# Nanobody substitutions against 2-iminobutanoate/2-iminopropanoate deaminase

The target is 2-iminobutanoate/2-iminopropanoate deaminase from Actinomycetes.

Target sequence: MTSSRIAVTTDAAPAPRGHYSQARIVGDLIFTAGVLAYDPKTNDLVGEGDAAEQTRQIFRNLSAILAEAGASLDDIVKLTAFLQDLDRDRQAYDAVFPEFLTTPYPARLTAGARLGGQALVEIEVIATRP

Starting nanobody, numbered sequentially along the chain: QVQLVETGGGLVQPGGSLRLSCTASGFTFEDYGLRWVRQAPGKGLEWLSGIGPKGKITTYADSVKGRFTISRDNAKNTLYLQMNSLQPDDTAVYFCAAAQVPSSKNKGPNKEKWYWGQGTQVTVSS

Folding the sequences together gives this model.
């Protein structure tokens, strides 16, 4: 059986900064890379020092990646987020979710991790076809 | 003002073909992912197919894969659905839809905003 595996590429989201795809599609599932708050047009980090604003830009980037794959933010079923400073930033990061998503919300893990540069938040998701 | 207008519906015999069009105005068409959705009599909405903004990636529901082909012509602001091997259970109102990706530069909500056409009727009957 021929596997239907597609790599997503769009200039409406930040270009990969290494050897990875913005997303891969396997069957009904879409897997994104870890997404940071870069502006795809300027390559600047949006919201330096501001976890909520970084989270907003990450959702904009995810929306663009998912749109290229024929999906939307409401198709996300699993979300994994890493925060540079979990105790400081969890509440601000979480408060962004209803700004972009509707119920039911995706299954979610949020954990602390050291992130590169000035990144405060990094998010990857799994979405499905509608 | 945003508009999506579906055309090309009609009555067709089983095994026949139709091509639906969805013409868009009031937004930058090539920036939007697009979808076809249908609603059969007495049923809920069924997603059929999606296409990315540049037309590079297409997706299909299992029920239509191999029979329907989604495409877009960004120069004409038009989305298409080629429907082949139509059967009576394909009878439905067919809608196109567009989702606006949220932007920090534009007014409006952070959520993706959905625009819908009014639909075009497809009837498959002997």
């Amino acid at each position: 059986m021929t596997s239907s595996r597609i790599a997503v590429t769009t200039d409406a989201a930040p270009a990969p900064r290494g050897h990875y795809s913005q997303a891969r599609i396997v069957g009904d599932l879409i897997f994104t890379a870890g997404v940071l708050a870069y502006d795809p047009k300027t390559n600047d980090l949006v919201g330096e020092g501001d976890a909520a604003e970084q989270t907003r830009q990450i959702f904009r980037n995810l929306s663009a990646i998912l749109a290229e794959a024929g999906a939307s933010l409401d198709d996300i079923v699993k979300l994994t987020a890493f925060l540079q400073d979990l105790d400081r930033d969890r509440q601000a990061y979480d408060a962004v979710f209803p700004e972009f998503l509707t119920t039911p919300y995706p299954a979610r893990l949020t954990a602390g991790a050291r992130l590169g540069g000035q990144a405060l938040v990094e998010i990857e998701v799994i979405a499905t076809r509608p | 003002q945003v508009q999506l207008v579906e055309t090309g519906g009609g009555l067709v015999q089983p095994g026949g073909s139709l091509r639906l069009s969805c013409t868009a105005s009031g937004f930058t068409f090539e920036d939007y992912g697009l979808r076809w959705v249908r609603q059969a009599p007495g049923k809920g909405l069924e997603w059929l197919s999606g296409i990315g903004p540049k037309g590079k990636i297409t997706t299909y529901a299992d029920s239509v894969k191999g029979r329907f082909t989604i495409s877009r012509d960004n120069a004409k602001n038009t989305l298409y659905l080629q429907m082949n091997s139509l059967q009576p259970d394909d009878t439905a109102v067919y809608f196109c839809a567009a989702a606006q990706v949220p932007s920090s530069k534009n007014k409006g909500p952070n959520k993706e905003k959905w625009y819908w056409g009014q639909g075009t009727q497809v009837t498959v009957s002997s």

All structures and effects on binding are computed rather than measured, and reflect how a structure prediction model judges the interface.

## 1. R35Y, G52F, K111Y

Binder R35 (CDR1) and G52 (CDR2) graze target G70–S72 and A67–E68, respectively, while K111 (CDR3) hydrogen-bonds to the target backbone at P98 and E99 and rests against F100 and T102. The design scores far below the starting nanobody, the initial reference. No reliable pose emerges, and the three effects cannot be separated.

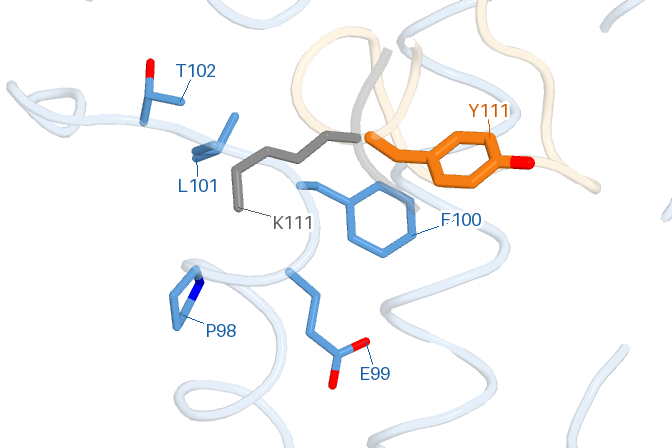
K111Y laid onto the reference pose near target P98–T102, with the old side chain gray, the new one orange and target residues blue. Throughout, dashed lines are the polar contacts of just the one model drawn; the discussion ignores those that don't recur across predictions.

## 2. G52P

Binder G52 lies at the edge of target A67 and E68. Proline alone brings a large predicted loss. The model cannot place the binder with confidence, perhaps because CDR2 needs the small size or backbone freedom of glycine.

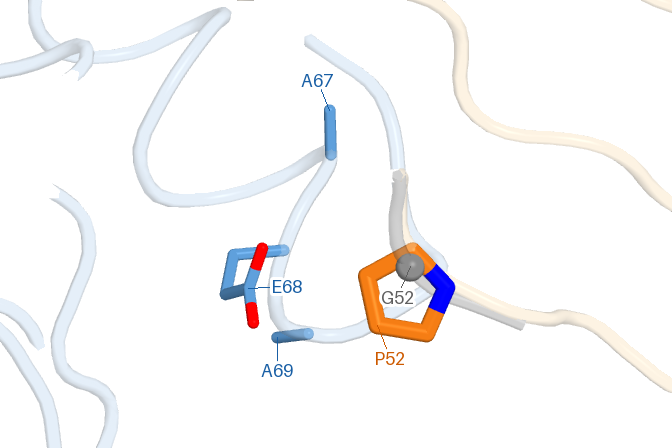
G52P laid onto the reference pose beside target A67, E68 and A69.

## 3. G33L, S104H

Binder G33 (CDR1) has no stable contact, and S104 (CDR3) rests on target R60. Predicted affinity is higher, and this design becomes the reference. L33 covers target G70 and A71, H104 meets target A12 and P40, and binder K54 gains a salt bridge to target D11. The larger side chains may bury more surface, though neither is tested alone.

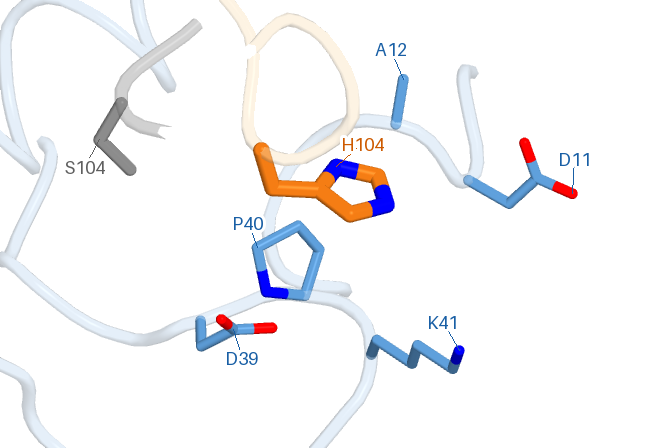
S104H in the new pose, with target D11, A12 and D39–K41.

## 4. G108F, E112G

In CDR3, G108 has no consistent partner, while E112 hydrogen-bonds to target S72 near the like-charged D74. The pair is predicted to bind worse. F108 reaches target E99 and F100, but G112 only skims target D74. The added aromatic packing apparently fails to make up for the missing glutamate.

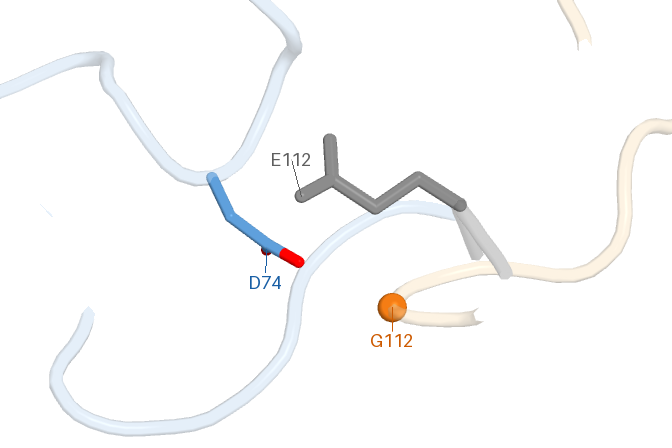
E112G in the new pose, near target D74.

## 5. R35V, P53H, N110I

Binder R35 now forms a salt bridge with target D75, hydrogen-bonds to the G70 backbone and touches P130. Binder P53 (CDR2) lies against target A67 and E68, and N110 (CDR3) against target F100. Predicted affinity is much lower, with no dependable pose. Valine cannot reproduce the polar contacts of arginine, but any of the substitutions could be responsible.

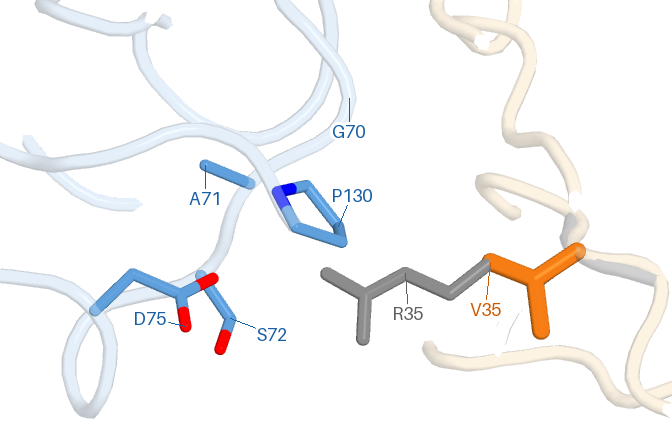
R35V laid onto the reference pose, with target G70–S72, D75 and P130.

## 6. K54Y, P102H, S103W

Binder K54 (CDR2) pairs with target D11 and contacts E68. In CDR3, P102 sits against target R60, S63 and F100, and S103 brushes R60. The design scores far below the reference, and its placement is uncertain. Three bulky rings may crowd the interface, although no contacts are available to confirm this.

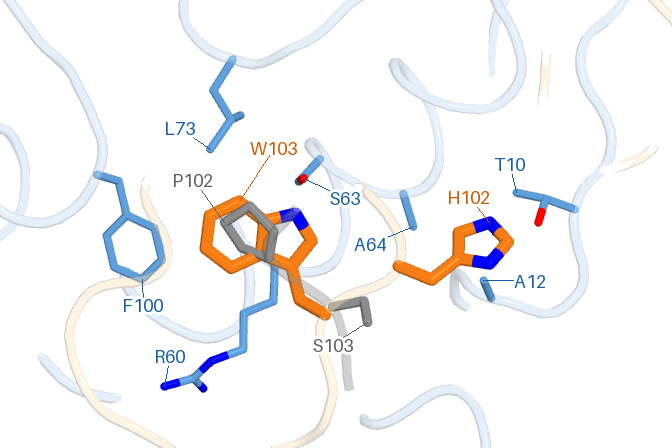
P102H and S103W laid onto the reference pose, near target R60, S63, A64 and F100.

## 7. E112G

This substitution alone removes the binder side chain that hydrogen-bonds to target S72. The result is a predicted loss. G112 makes only marginal contact with target D74, and binder P102 leaves target F100. The hydrogen bond seems to be worth more than relief from the nearby negative charge.

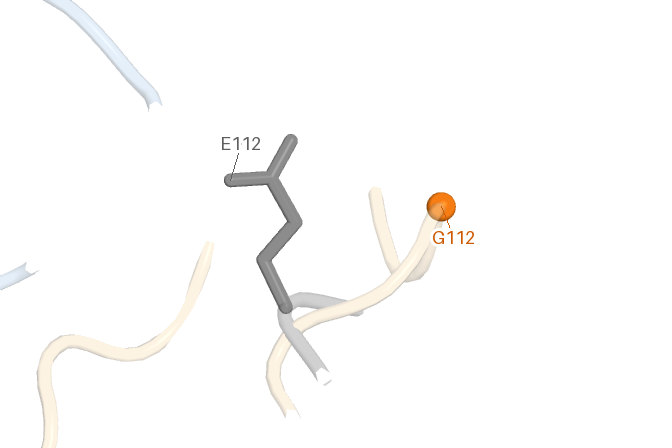
E112G in the new pose, with no target residue close enough to draw.

## 8. S103E

Binder S103 has only glancing contact with target R60. Predicted affinity is essentially unchanged, and the reference stands. E103 stays just as peripheral and forms no salt bridge with R60, suggesting that an opposite charge offers little without suitable geometry.

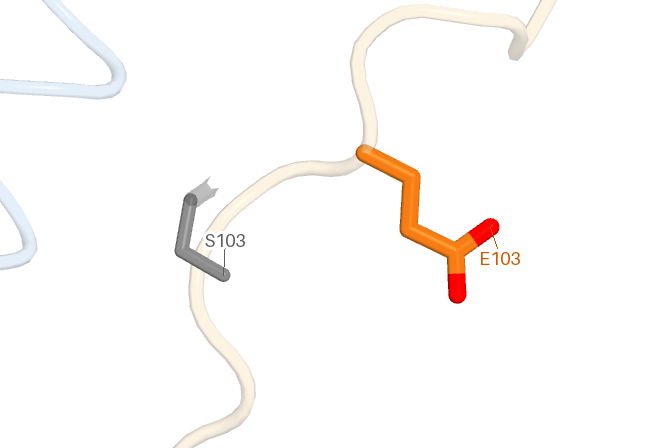
S103E in the new pose, with no target residue within drawing range.

## 9. K54S, T58A, K107P

Binder K54 engages target D11 and E68, T58 (CDR2) grazes target R129, and K107 (CDR3) has no lasting contact. The design is predicted to bind better, and all three substitutions carry forward. S54 gives up the salt bridge but hydrogen-bonds to target E68, while A58 makes no stable contact. P107 lies against target R60, forms a backbone hydrogen bond with it and may stiffen CDR3. The individual contributions are unresolved.

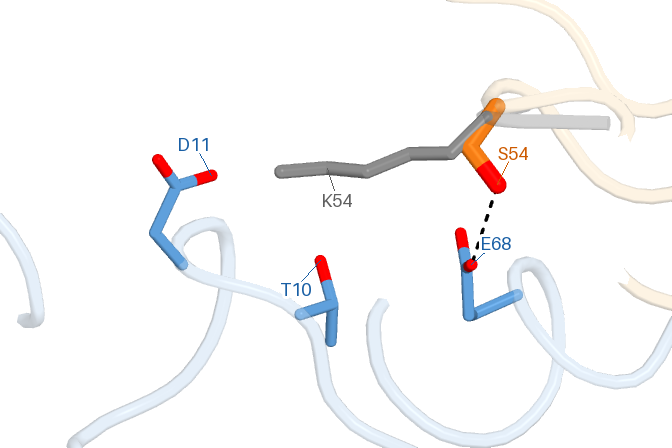
K54S with target T10, D11 and E68.

## 10. G108F

Binder G108 lightly touches target F100. The design scores level with the reference and is not retained. F108 finds no steady partner, so the packing seen in design 4 does not recur, which may explain why the ring adds nothing.

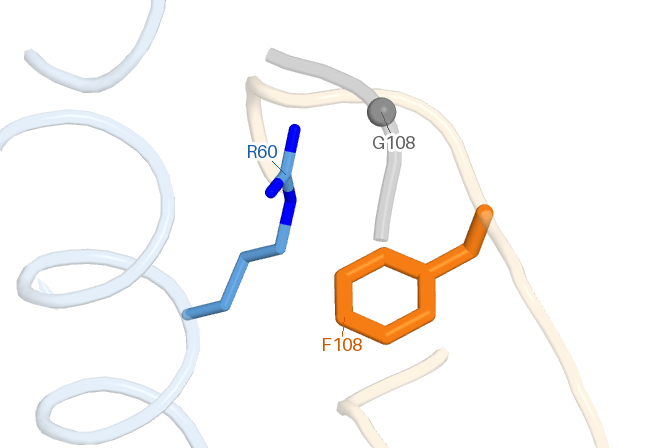
G108F in the new pose, near target R60.

## 11. S54F, S103Q

Binder S54 hydrogen-bonds to target E68, and S103 skims target R60. A large predicted loss follows. F54 lies against E68 without the hydrogen bond, Q103 remains peripheral, and binder P102 loses contacts with target R60 and S63. Since position 103 tolerates glutamate in design 8, a nonpolar ring beside acidic E68 is the likelier cause, though it is not isolated.

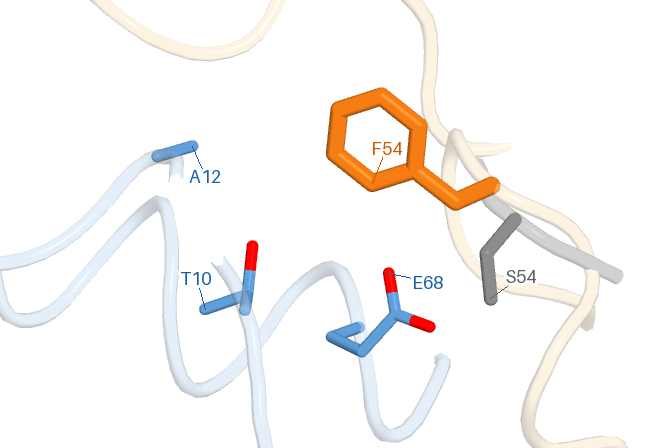
S54F with target T10, A12 and E68.

## 12. I57K, P102W

Binder I57 (CDR2) occupies a largely hydrophobic patch of target I6, V8, I25, E68 and A69, while P102 contacts target R60, S63 and F100. Predicted affinity is lower. K57 loses target V8 and I25, and W102 keeps only target R60. A charge probably suits the patch poorly, and tryptophan may be too large for the proline site.

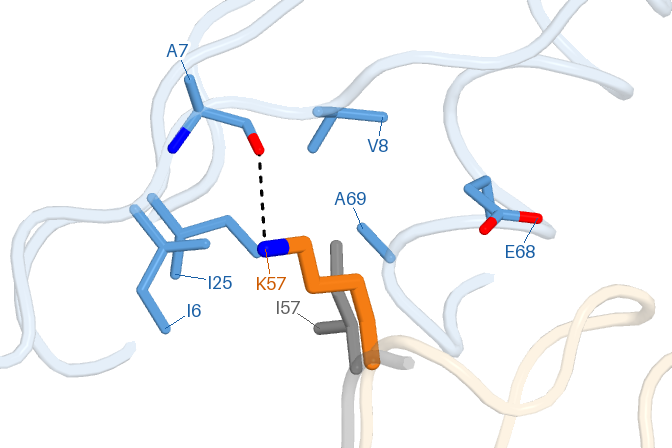
I57K among target I6, V8, I25, E68 and A69.

## 13. G108L

Binder G108 again starts at the fringe of target F100. Leucine gives no appreciable predicted change, so glycine stays. L108 merely brushes target R60. As with phenylalanine in design 10, the side chain seems to bury too little surface to matter.

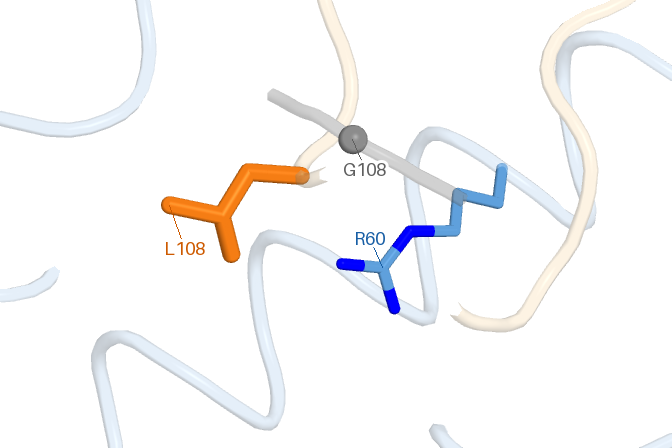
G108L beside target R60.

## 14. K105D

Binder K105 (CDR3) has no stable contact in the reference, although it lies near target K41 in the starting complex. The substitution yields a predicted gain and sets a new reference. D105 only grazes K41, while binder V101, P102 and H104 pick up target A67, A64 and D11, respectively. Reversing the charge plausibly relieves repulsion, even without a salt bridge.

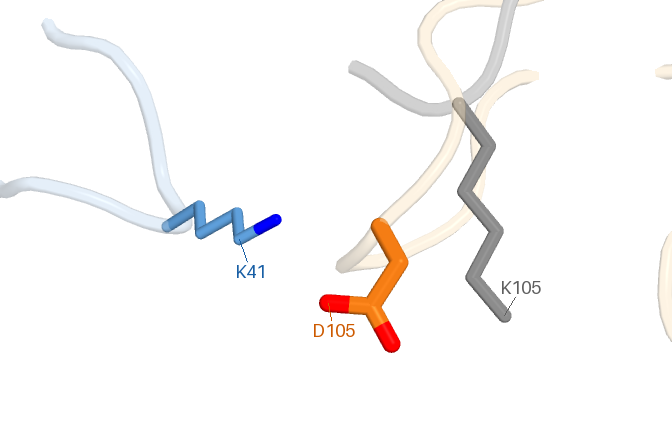
K105D in the new pose, beside target K41.

## 15. E112G

Binder E112 now lies against target S72 and hydrogen-bonds both to it and to the L73 backbone. Glycine once more scores below the reference. G112 has no lasting contact and the rest of the interface is unchanged, which points to the glutamate's own interactions as the reason.

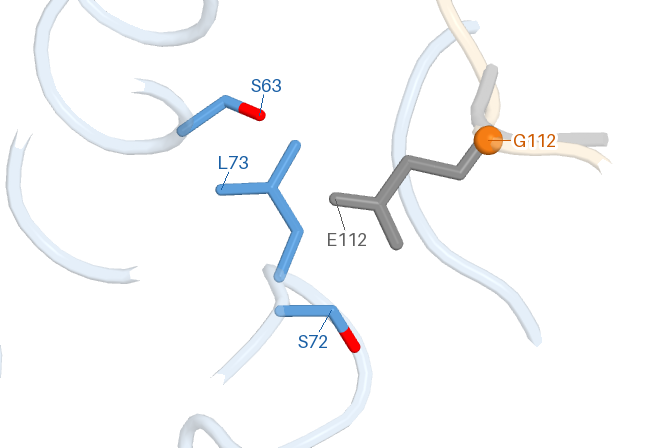
E112G with target S63, S72 and L73.

## 16. L33T, P53L

Binder L33 covers target G70 and S72, and P53 rests on target A67. The design is predicted to bind far worse. T33 contacts A67 instead, while L53 keeps A67 and adds a backbone hydrogen bond to target E68. Lost leucine packing, a less constrained CDR2, or both may outweigh the new contacts.

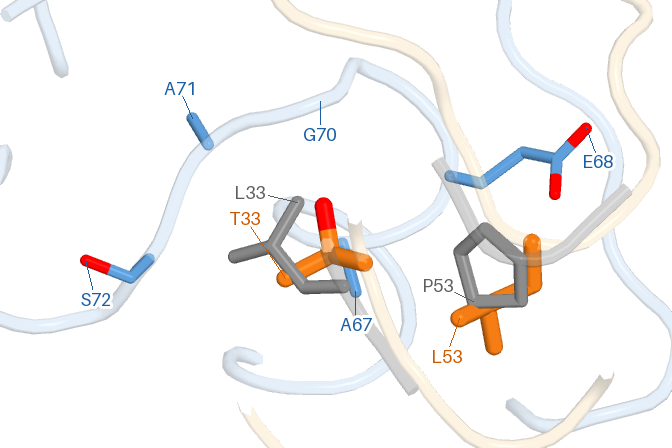
L33T and P53L with target A67, E68 and G70–S72.

## 17. R35K, T59N

Binder R35 hydrogen-bonds to target S72 and pairs with D75, while T59 (CDR2) just reaches target A69 and G70. Predicted affinity holds steady, and the reference is kept. K35 loses the arginine's contacts, whereas N59 hydrogen-bonds to the target backbone at A69 and G70. The two effects may cancel, or both may be small.

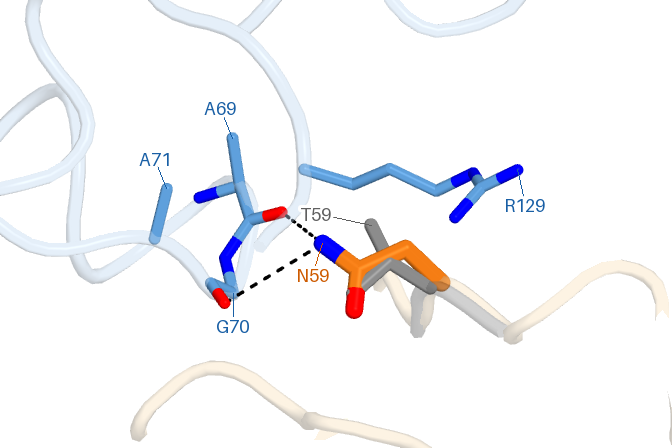
T59N with target A69–A71 and R129.

## 18. K56N, P102N

Binder K56 (CDR2) skirts target E68, and P102 sits against target R60, S63 and A64. The pair produces a predicted loss. N56 stays marginal, while N102 touches R60 and hydrogen-bonds to its backbone but leaves S63 and A64. Losing proline's compact fit on this helix is a plausible cause, though K56N may contribute.

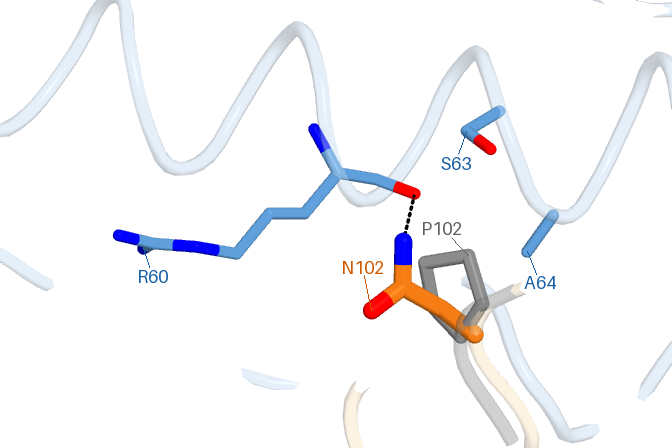
P102N with target R60, S63 and A64.

## Final design and target preferences

Design 14 is the best overall and is predicted to bind far better than the starting nanobody, with a confidently modelled interface. It carries G33L, K54S, T58A, S104H, K105D and K107P.

Final sequence: QVQLVETGGGLVQPGGSLRLSCTASGFTFEDYLLRWVRQAPGKGLEWLSGIGPSGKIATYADSVKGRFTISRDNAKNTLYLQMNSLQPDDTAVYFCAAAQVPSHDNPGPNKEKWYWGQGTQVTVSS

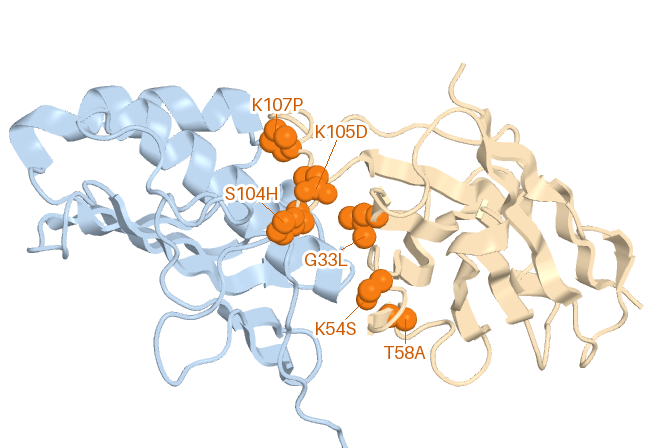
The final complex, with the target pale blue, the binder pale orange and the substituted side chains as orange spheres.

The predictions favor compact nonpolar packing supported by specific polar contacts. Binder I57 covers the patch around target I6 and I25, L33 lies over target G70 and S72, and P53, V101 and P102 follow the target helix from R60 to A67. Binder E112 supplies the best-supported hydrogen bonds, to target S72 and L73, while R35 pairs with target D75, and N110 and K111 hold the target's P98–T102 segment. Framework W47, Y60 and D62 contact target R129 but are untested.

Near target K41, the predictions prefer aspartate to lysine at binder position 105, the only gain traced to a single substitution. Leucine at 33, a small polar residue at 54, histidine at 104 and proline at 107 are favored as parts of combinations. Hydrophobic bulk at 108 or a negative charge at 103 offers no predicted benefit. The clearest changes to avoid are proline at 52 and glycine at 112. Designs that put an aromatic ring at 54 or a charge at 57, or that replace P53 or P102, are also disfavored, although that evidence comes only from combined substitutions.